The target is a polymerase beta nucleotidyltransferase domain-containing protein from Bacillota.

Target sequence: MDQVLMQIKEIAARYPLDKIILFGSRARGDYQETSDYDLAVFGEDISVGRKSQFALEVEEIRTLHKIDIIWVDDRVNEKLKANITREGVVIYESVRPKA

Starting nanobody (VHH), numbered sequentially along the chain: QVQLVESGGGLVQPGGSLRLSCAASGRNFWAYDINWVRQPPGKGLEWVSGIAAVRGTTTYADSVEGRFTIIRDNDKKMVYLQMTSLKTEDTAVYYCAKGVVTPDPELLDYEGQGTQVTVSS

In silico complex, binder last:
Amino acid sequence: MDQVLMQIKEIAARYPLDKIILFGSRARGDYQETSDYDLAVFGEDISVGRKSQFALEVEEIRTLHKIDIIWVDDRVNEKLKANITREGVVIYESVRPKA
Amino acid sequence: QVQLVESGGGLVQPGGSLRLSCAASGRNFWAYDINWVRQPPGKGLEWVSGIAAVRGTTTYADSVEGRFTIIRDNDKKMVYLQMTSLKTEDTAVYYCAKGVVTPDPELLDYEGQGTQVTVSS
Repeated sequence: MDQVLMQIKEIAARYPLDKIILFGSRARGDYQETSDYDLAVFGEDISVGRKSQFALEVEEIRTLHKIDIIWVDDRVNEKLKANITREGVVIYESVRPKA
Repeated sequence: QVQLVESGGGLVQPGGSLRLSCAASGRNFWAYDINWVRQPPGKGLEWVSGIAAVRGTTTYADSVEGRFTIIRDNDKKMVYLQMTSLKTEDTAVYYCAKGVVTPDPELLDYEGQGTQVTVSS
């Protein structure tokens, strides 16, 4: 089990996120030990404060790796969409509607 | 927000075919899993099929596998359910639903009125 990804999942569960998809070299499996984690994060109507709080918690994970967060909105380019749908790995997904 | 509207239902004889459509609107349709769920007369919801956003992985309930095919077209924002070899047991209102592909229909998000499929001689 990747310990960085497990910690990201634990953090994500405390936020109103829809899902997180890992993409890039770690999703493809052609990464090196020093490779970044590239995360596409989905969620509707998440406040700037909640986004900043999530990003801060992720940054505090004890790792030498950079963890890049992209908040997906309607401006995401086609290359990123293709990377995500072709080779992405879902690492977190909400299983229940908020109630 | 992704909104889903079902269509394409109708009356068909046993052994016949029908294609249901699920038209999506809203943001980021390409990134969401989509499911087909049905409700037979006087019964609860029964999961039918799902298609994942990532890699397009498809899954089917045992009762429909080999007869139904779920298809996704992200460019047209459509999901289809191609049904063949229809049986009277397939009579139901069919819904498309957003959510992690799951055999538990209670975990899914429904927004449409559904589309009636009636299989009768």

All structures and binding effects described here, however plausible, are computed predictions and not measurements.

## Step 1: L107I

The L107I variant is predicted to bind about as tightly as the starting design, which serves as the reference until a mutation improves on it. Isoleucine keeps the size and hydrophobicity of the binder's Leu107 but moves its branch point. Neither design can be placed reliably on the target, so no contacts can be compared.

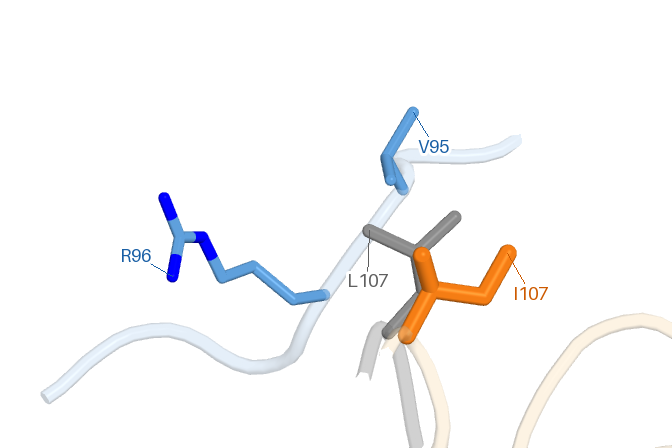
L107I, with the old side chain in gray, the new one in orange, and target residues Val95 and Arg96 in blue. These views use one predicted model apiece and draw its polar contacts as dashes; the discussion ignores those that don't recur across predictions.

## Step 2: R27N

The R27N variant is modelled as binding about as well as the reference. A long, positively charged binder side chain gives way to a short, neutral amide, but the binding mode is uncertain with either. Arg27 stays.

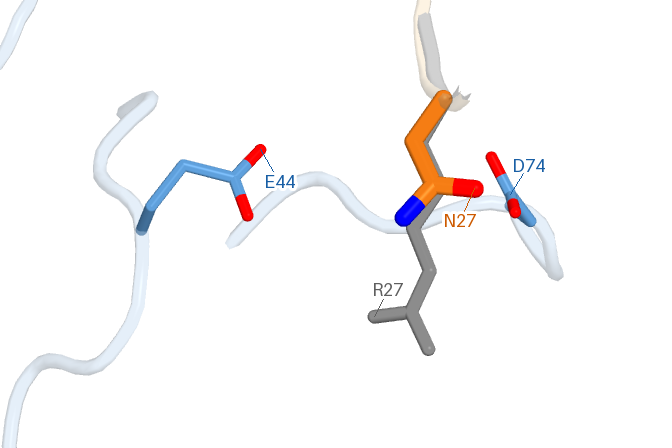
R27N, shown with target residues Glu44 and Asp74.

## Step 3: L107T

Carrying L107T, the binder forms a predicted interaction that roughly matches that of the reference. The smaller, more polar threonine leaves the complex just as poorly defined, and the mutation is not kept.

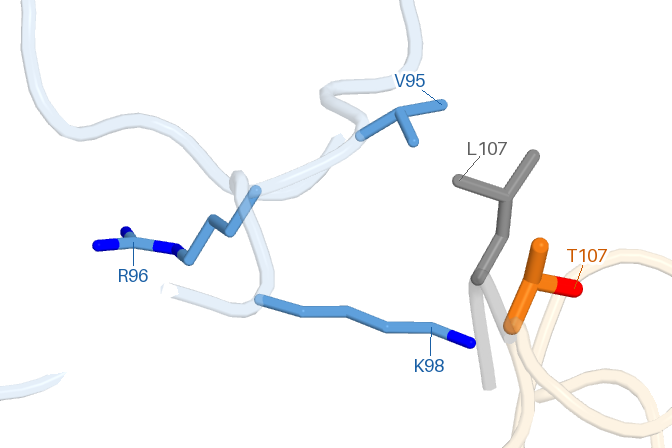
L107T, shown with target residues Val95, Arg96 and Lys98.

## Step 4: R55F

R55F is expected to weaken binding. Phenylalanine lacks the charge and side-chain hydrogen-bond donors of the binder's Arg55. Their loss may be the cause, although neither design has a dependable pose in which to check this. Arginine is retained.

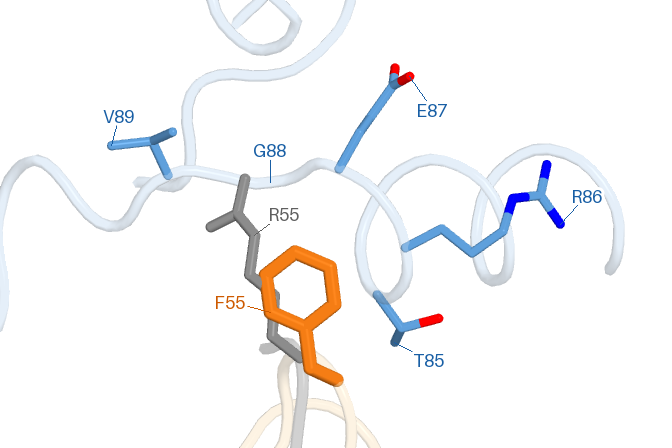
R55F, shown with target residues Thr85 through Val89.

## Step 5: V54Y

V54Y in the binder is expected to lower affinity for the target. A large aromatic ring may fit poorly where a compact valine sits, but no trustworthy contacts are available to confirm this. The reference is unchanged.

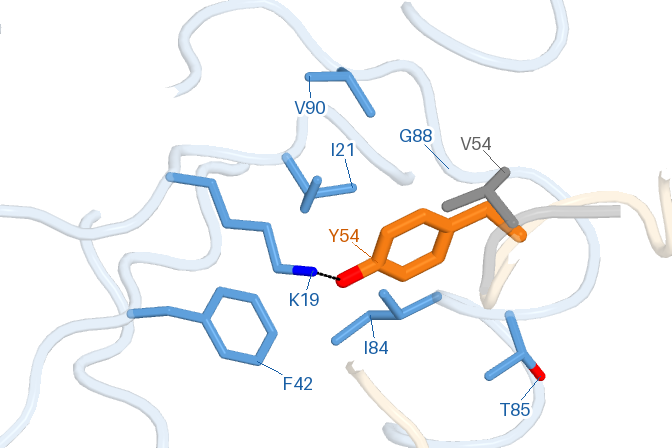
V54Y, shown with target residues including Ile21, Gly88 and Val90.

## Step 6: W30M

W30M seems to diminish predicted affinity. Methionine is hydrophobic too, so the binder may depend on the broad, rigid ring of Trp30. With both poses unresolved, this inference rests on chemistry alone. Tryptophan stays.

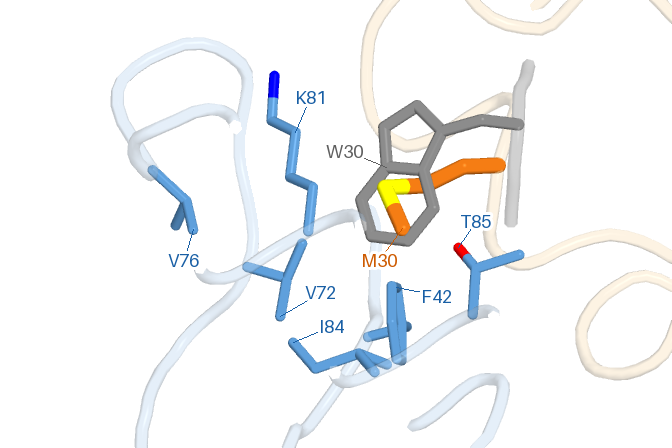
W30M, shown with target residues including Val72, Val76 and Ile84.

## Step 7: N28L

The N28L variant is predicted to bind more tightly than the reference. The previously unplaced binder now adopts a well-defined pose, in which its Leu28 rests against the target's Asp73. Replacing a polar amide with a hydrocarbon side chain plausibly helps this part of the first binding loop settle onto the target. The variant becomes the reference.

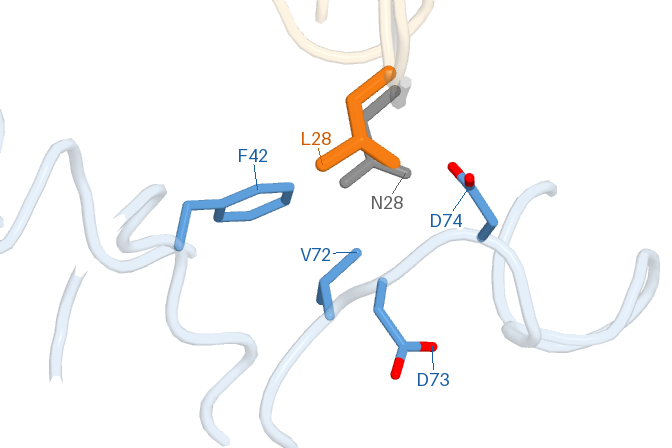
N28L, shown with target residues Phe42, Val72, Asp73 and Asp74.

## Step 8: L107Y

The L107Y variant is computed to bind about as well as the new reference. The binder's Leu107 only grazes the target's Arg96, whereas tyrosine lies against the neighboring Val95. Meanwhile, the binder's Asp109 loses its packing and salt bridge with Arg96. The gain and loss may cancel, and Leu107 remains.

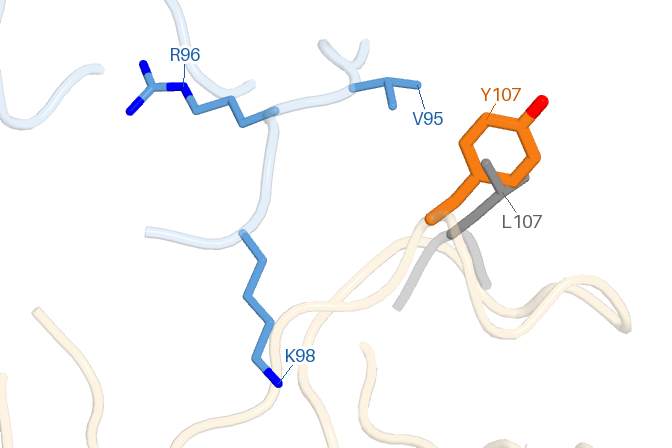
L107Y, shown with target residues Val95, Arg96 and Lys98.

## Step 9: R55L

With R55L, the binder's predicted interaction is far weaker than that of the reference. Its Arg55 donates hydrogen bonds to the target backbone at Ala27, Glu87 and Gly88, packs against Glu87, and shares a main-chain hydrogen bond with Thr85. With leucine, no reliable pose remains. Backbone carbonyls near a helix end suit a positively charged donor, which probably explains why both leucine and phenylalanine fare worse. Arg55 is kept.

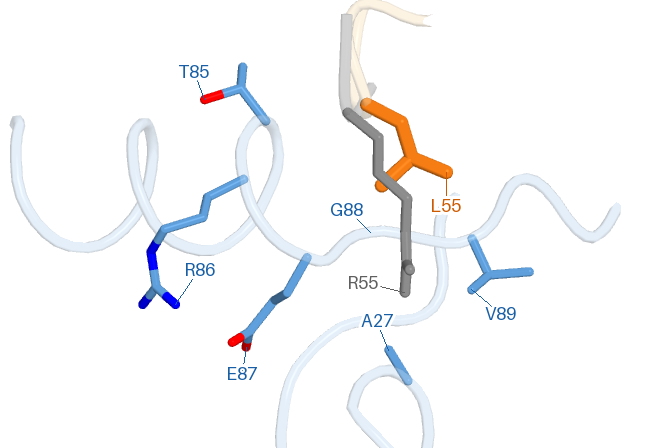
R55L laid onto the earlier design's pose, with target residues Ala27 and Thr85 through Val89.

## Step 10: A31I

A31I is expected to improve binding greatly. Both alanine and isoleucine contact the target's Phe42 and hydrogen-bond through their backbone to its Lys19, so the contact changes lie elsewhere. The binder gains packing of Tyr32 against target Phe42, a salt bridge from Asp33 to target Lys19, and packing of Val54 against target Val90. It gives up the packing of Trp30 on Phe42 and of Asp109 on Arg96, along with the hydrogen bond from Arg55 to Ala27.

The larger hydrophobic side chain may seat the loop in a way that lets its neighbors engage. A31I joins N28L in the reference.

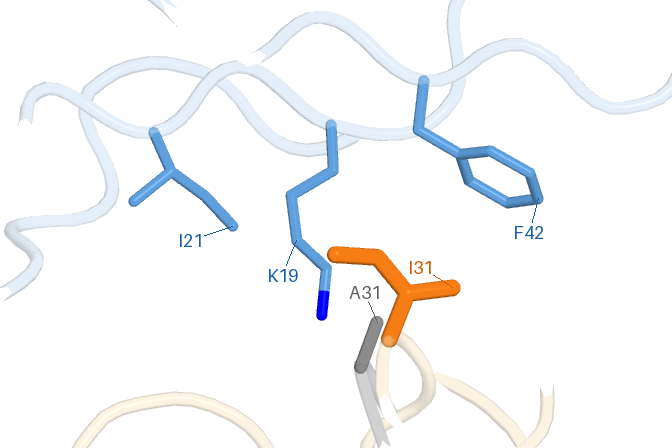
A31I, shown with target residues Lys19, Ile21 and Phe42.

## Step 11: Y32D

Y32D in the binder is expected to lower affinity sharply. Tyr32 packs against the target's Phe42 and hydrogen-bonds to its Glu44, whereas aspartate makes no lasting contact. The binder's Leu28 also leaves target Asp73. Contacts gained by binder residues Trp30, Ile31 and Arg55, with target Phe42, Ile21 and Ala27 respectively, do not compensate. Aspartate lacks the ring and may also be repelled by Glu44. The mutation is discarded.

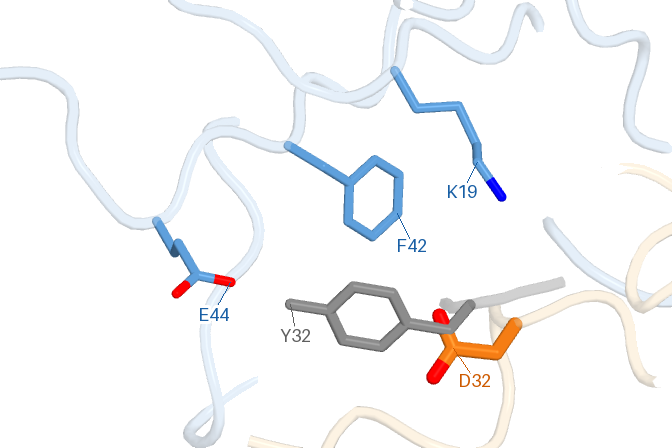
Y32D, shown with target residues Lys19, Phe42 and Glu44.

## Step 12: Y32K

Y32K appears to diminish modelled affinity. Lysine could in principle pair with the target's Glu44, yet it finds no stable partner, and the tyrosine's contacts are lost. The binder's Trp30 and Ile31 again pick up target Phe42 and Ile21, and its Asp109 gains a salt bridge to Arg96. Since either charge falls short, the position seems to need the ring and hydrogen bonding of tyrosine, which stays.

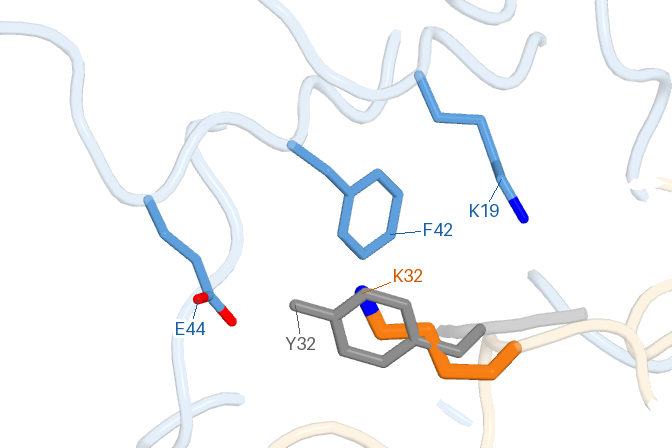
Y32K, shown with target residues Lys19, Phe42 and Glu44.

## Step 13: L28V

The L28V variant is predicted to bind more tightly than the reference, in which Leu28 touches the target's Phe42 and Asp73. Valine gives up Phe42, keeps Asp73, and adds a hydrogen bond from its own backbone to target Asp74. The shorter, beta-branched side chain may let the main chain approach more closely. The binder's Asp75 also comes near the like-charged target Glu78, apparently at a tolerable cost. Val28 is carried forward with Ile31.

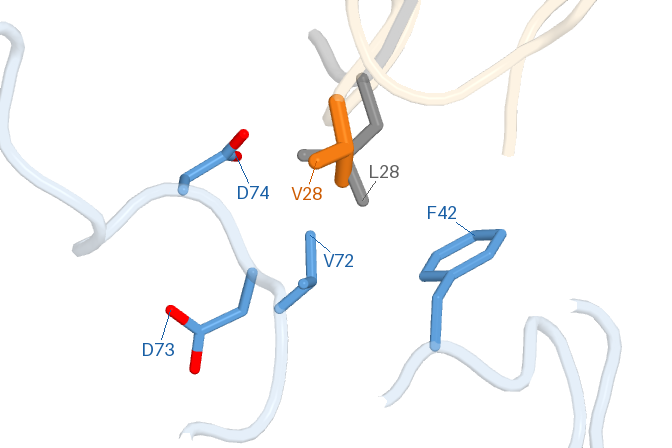
L28V, shown with target residues Phe42, Val72, Asp73 and Asp74.

## Step 14: V28G

The V28G variant is modelled as binding far worse than the reference. Glycine preserves the backbone hydrogen bond to target Asp74 but loses the packing on Asp73, and the binder's Gln1 loses its hydrogen bond to the backbone of target Glu44. The bond to Asp74 thus seems insufficient without a side chain to supply packing and restrain the loop. Val28 is retained.

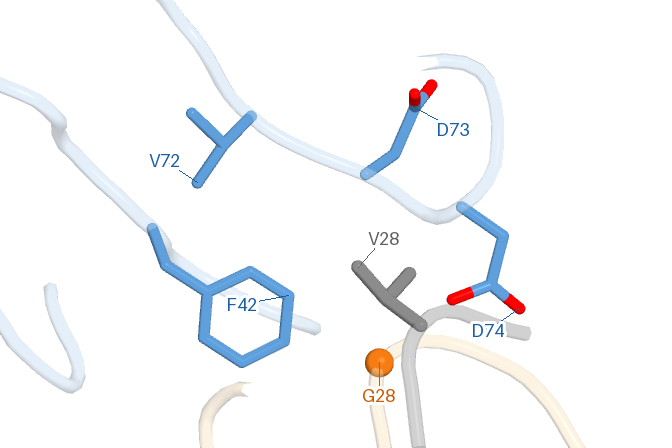
V28G, shown with target residues Phe42, Val72, Asp73 and Asp74.

## Step 15: D33P

Carrying D33P, the binder forms a much weaker predicted interaction than the reference does. Its Asp33 makes a salt bridge with the target's Lys19, despite lying near the target's acidic Glu93. The proline variant cannot be placed with confidence. Loss of the charge pair, proline's constraint on the backbone, or both could be responsible. Asp33 stays.

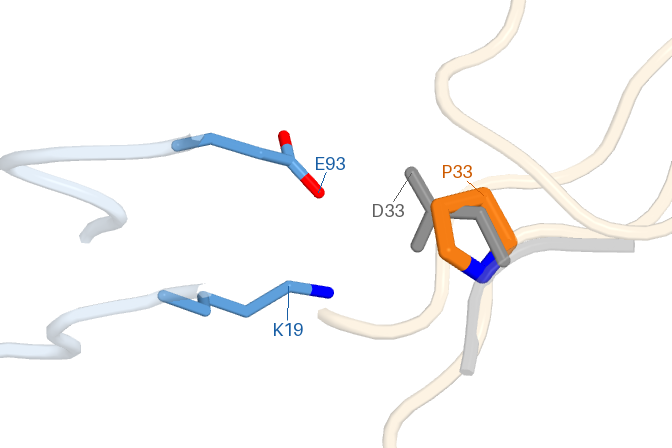
D33P, shown with target residues Lys19 and Glu93.

## Step 16: W30G

W30G is expected to weaken binding severely. The binder's Trp30 lies against the target's Val72 and Val76 and the helical residues Lys81, Ile84 and Thr85. Glycine removes the whole side chain, and a defined pose disappears with it. Together with W30M, this suggests that the patch needs a broad hydrophobic surface. The reference stands.

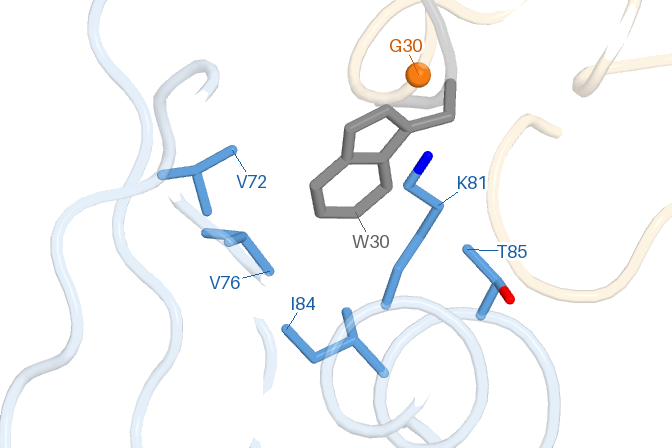
W30G laid onto the earlier design's pose, with target residues Val72, Val76, Lys81, Ile84 and Thr85.

## The resulting design and the target's preferences

The best design overall is the one from step 13. It differs from the start by N28V and A31I, has a confidently modelled interface, and is predicted to bind far better.

Final sequence: QVQLVESGGGLVQPGGSLRLSCAASGRVFWIYDINWVRQPPGKGLEWVSGIAAVRGTTTYADSVEGRFTIIRDNDKKMVYLQMTSLKTEDTAVYYCAKGVVTPDPELLDYEGQGTQVTVSS

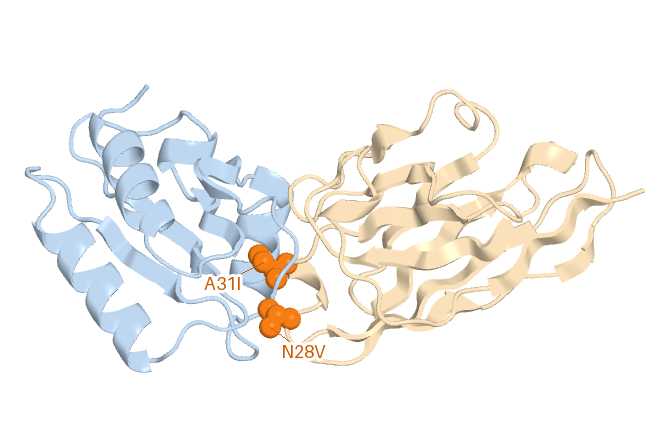
The final complex, with the target in pale blue, the binder in pale orange, and side chains that differ from the start as orange spheres.

The predictions favor an interface carried by binder positions 28 and 30 to 33, together with 55. Position 28 does best with a compact hydrophobic side chain beside target Asp73, and position 31 with isoleucine against target Phe42 and Val72. Position 30 favors a large aromatic ring between the target's Val72 and Ile84, and position 32 a tyrosine reaching both Phe42 and Glu44. Among charged residues, the models prefer aspartate at 33, opposite target Lys19, and arginine at 55, donating hydrogen bonds to the target backbone at Glu87 and Gly88.

The predictions disfavor glycine at 28 or 30, methionine at 30, either charge at 32, proline at 33, tyrosine in place of Val54, and hydrophobic replacements for Arg55. Position 107 accepts isoleucine, threonine or tyrosine with little change in predicted affinity, and so appears to offer little room for gain.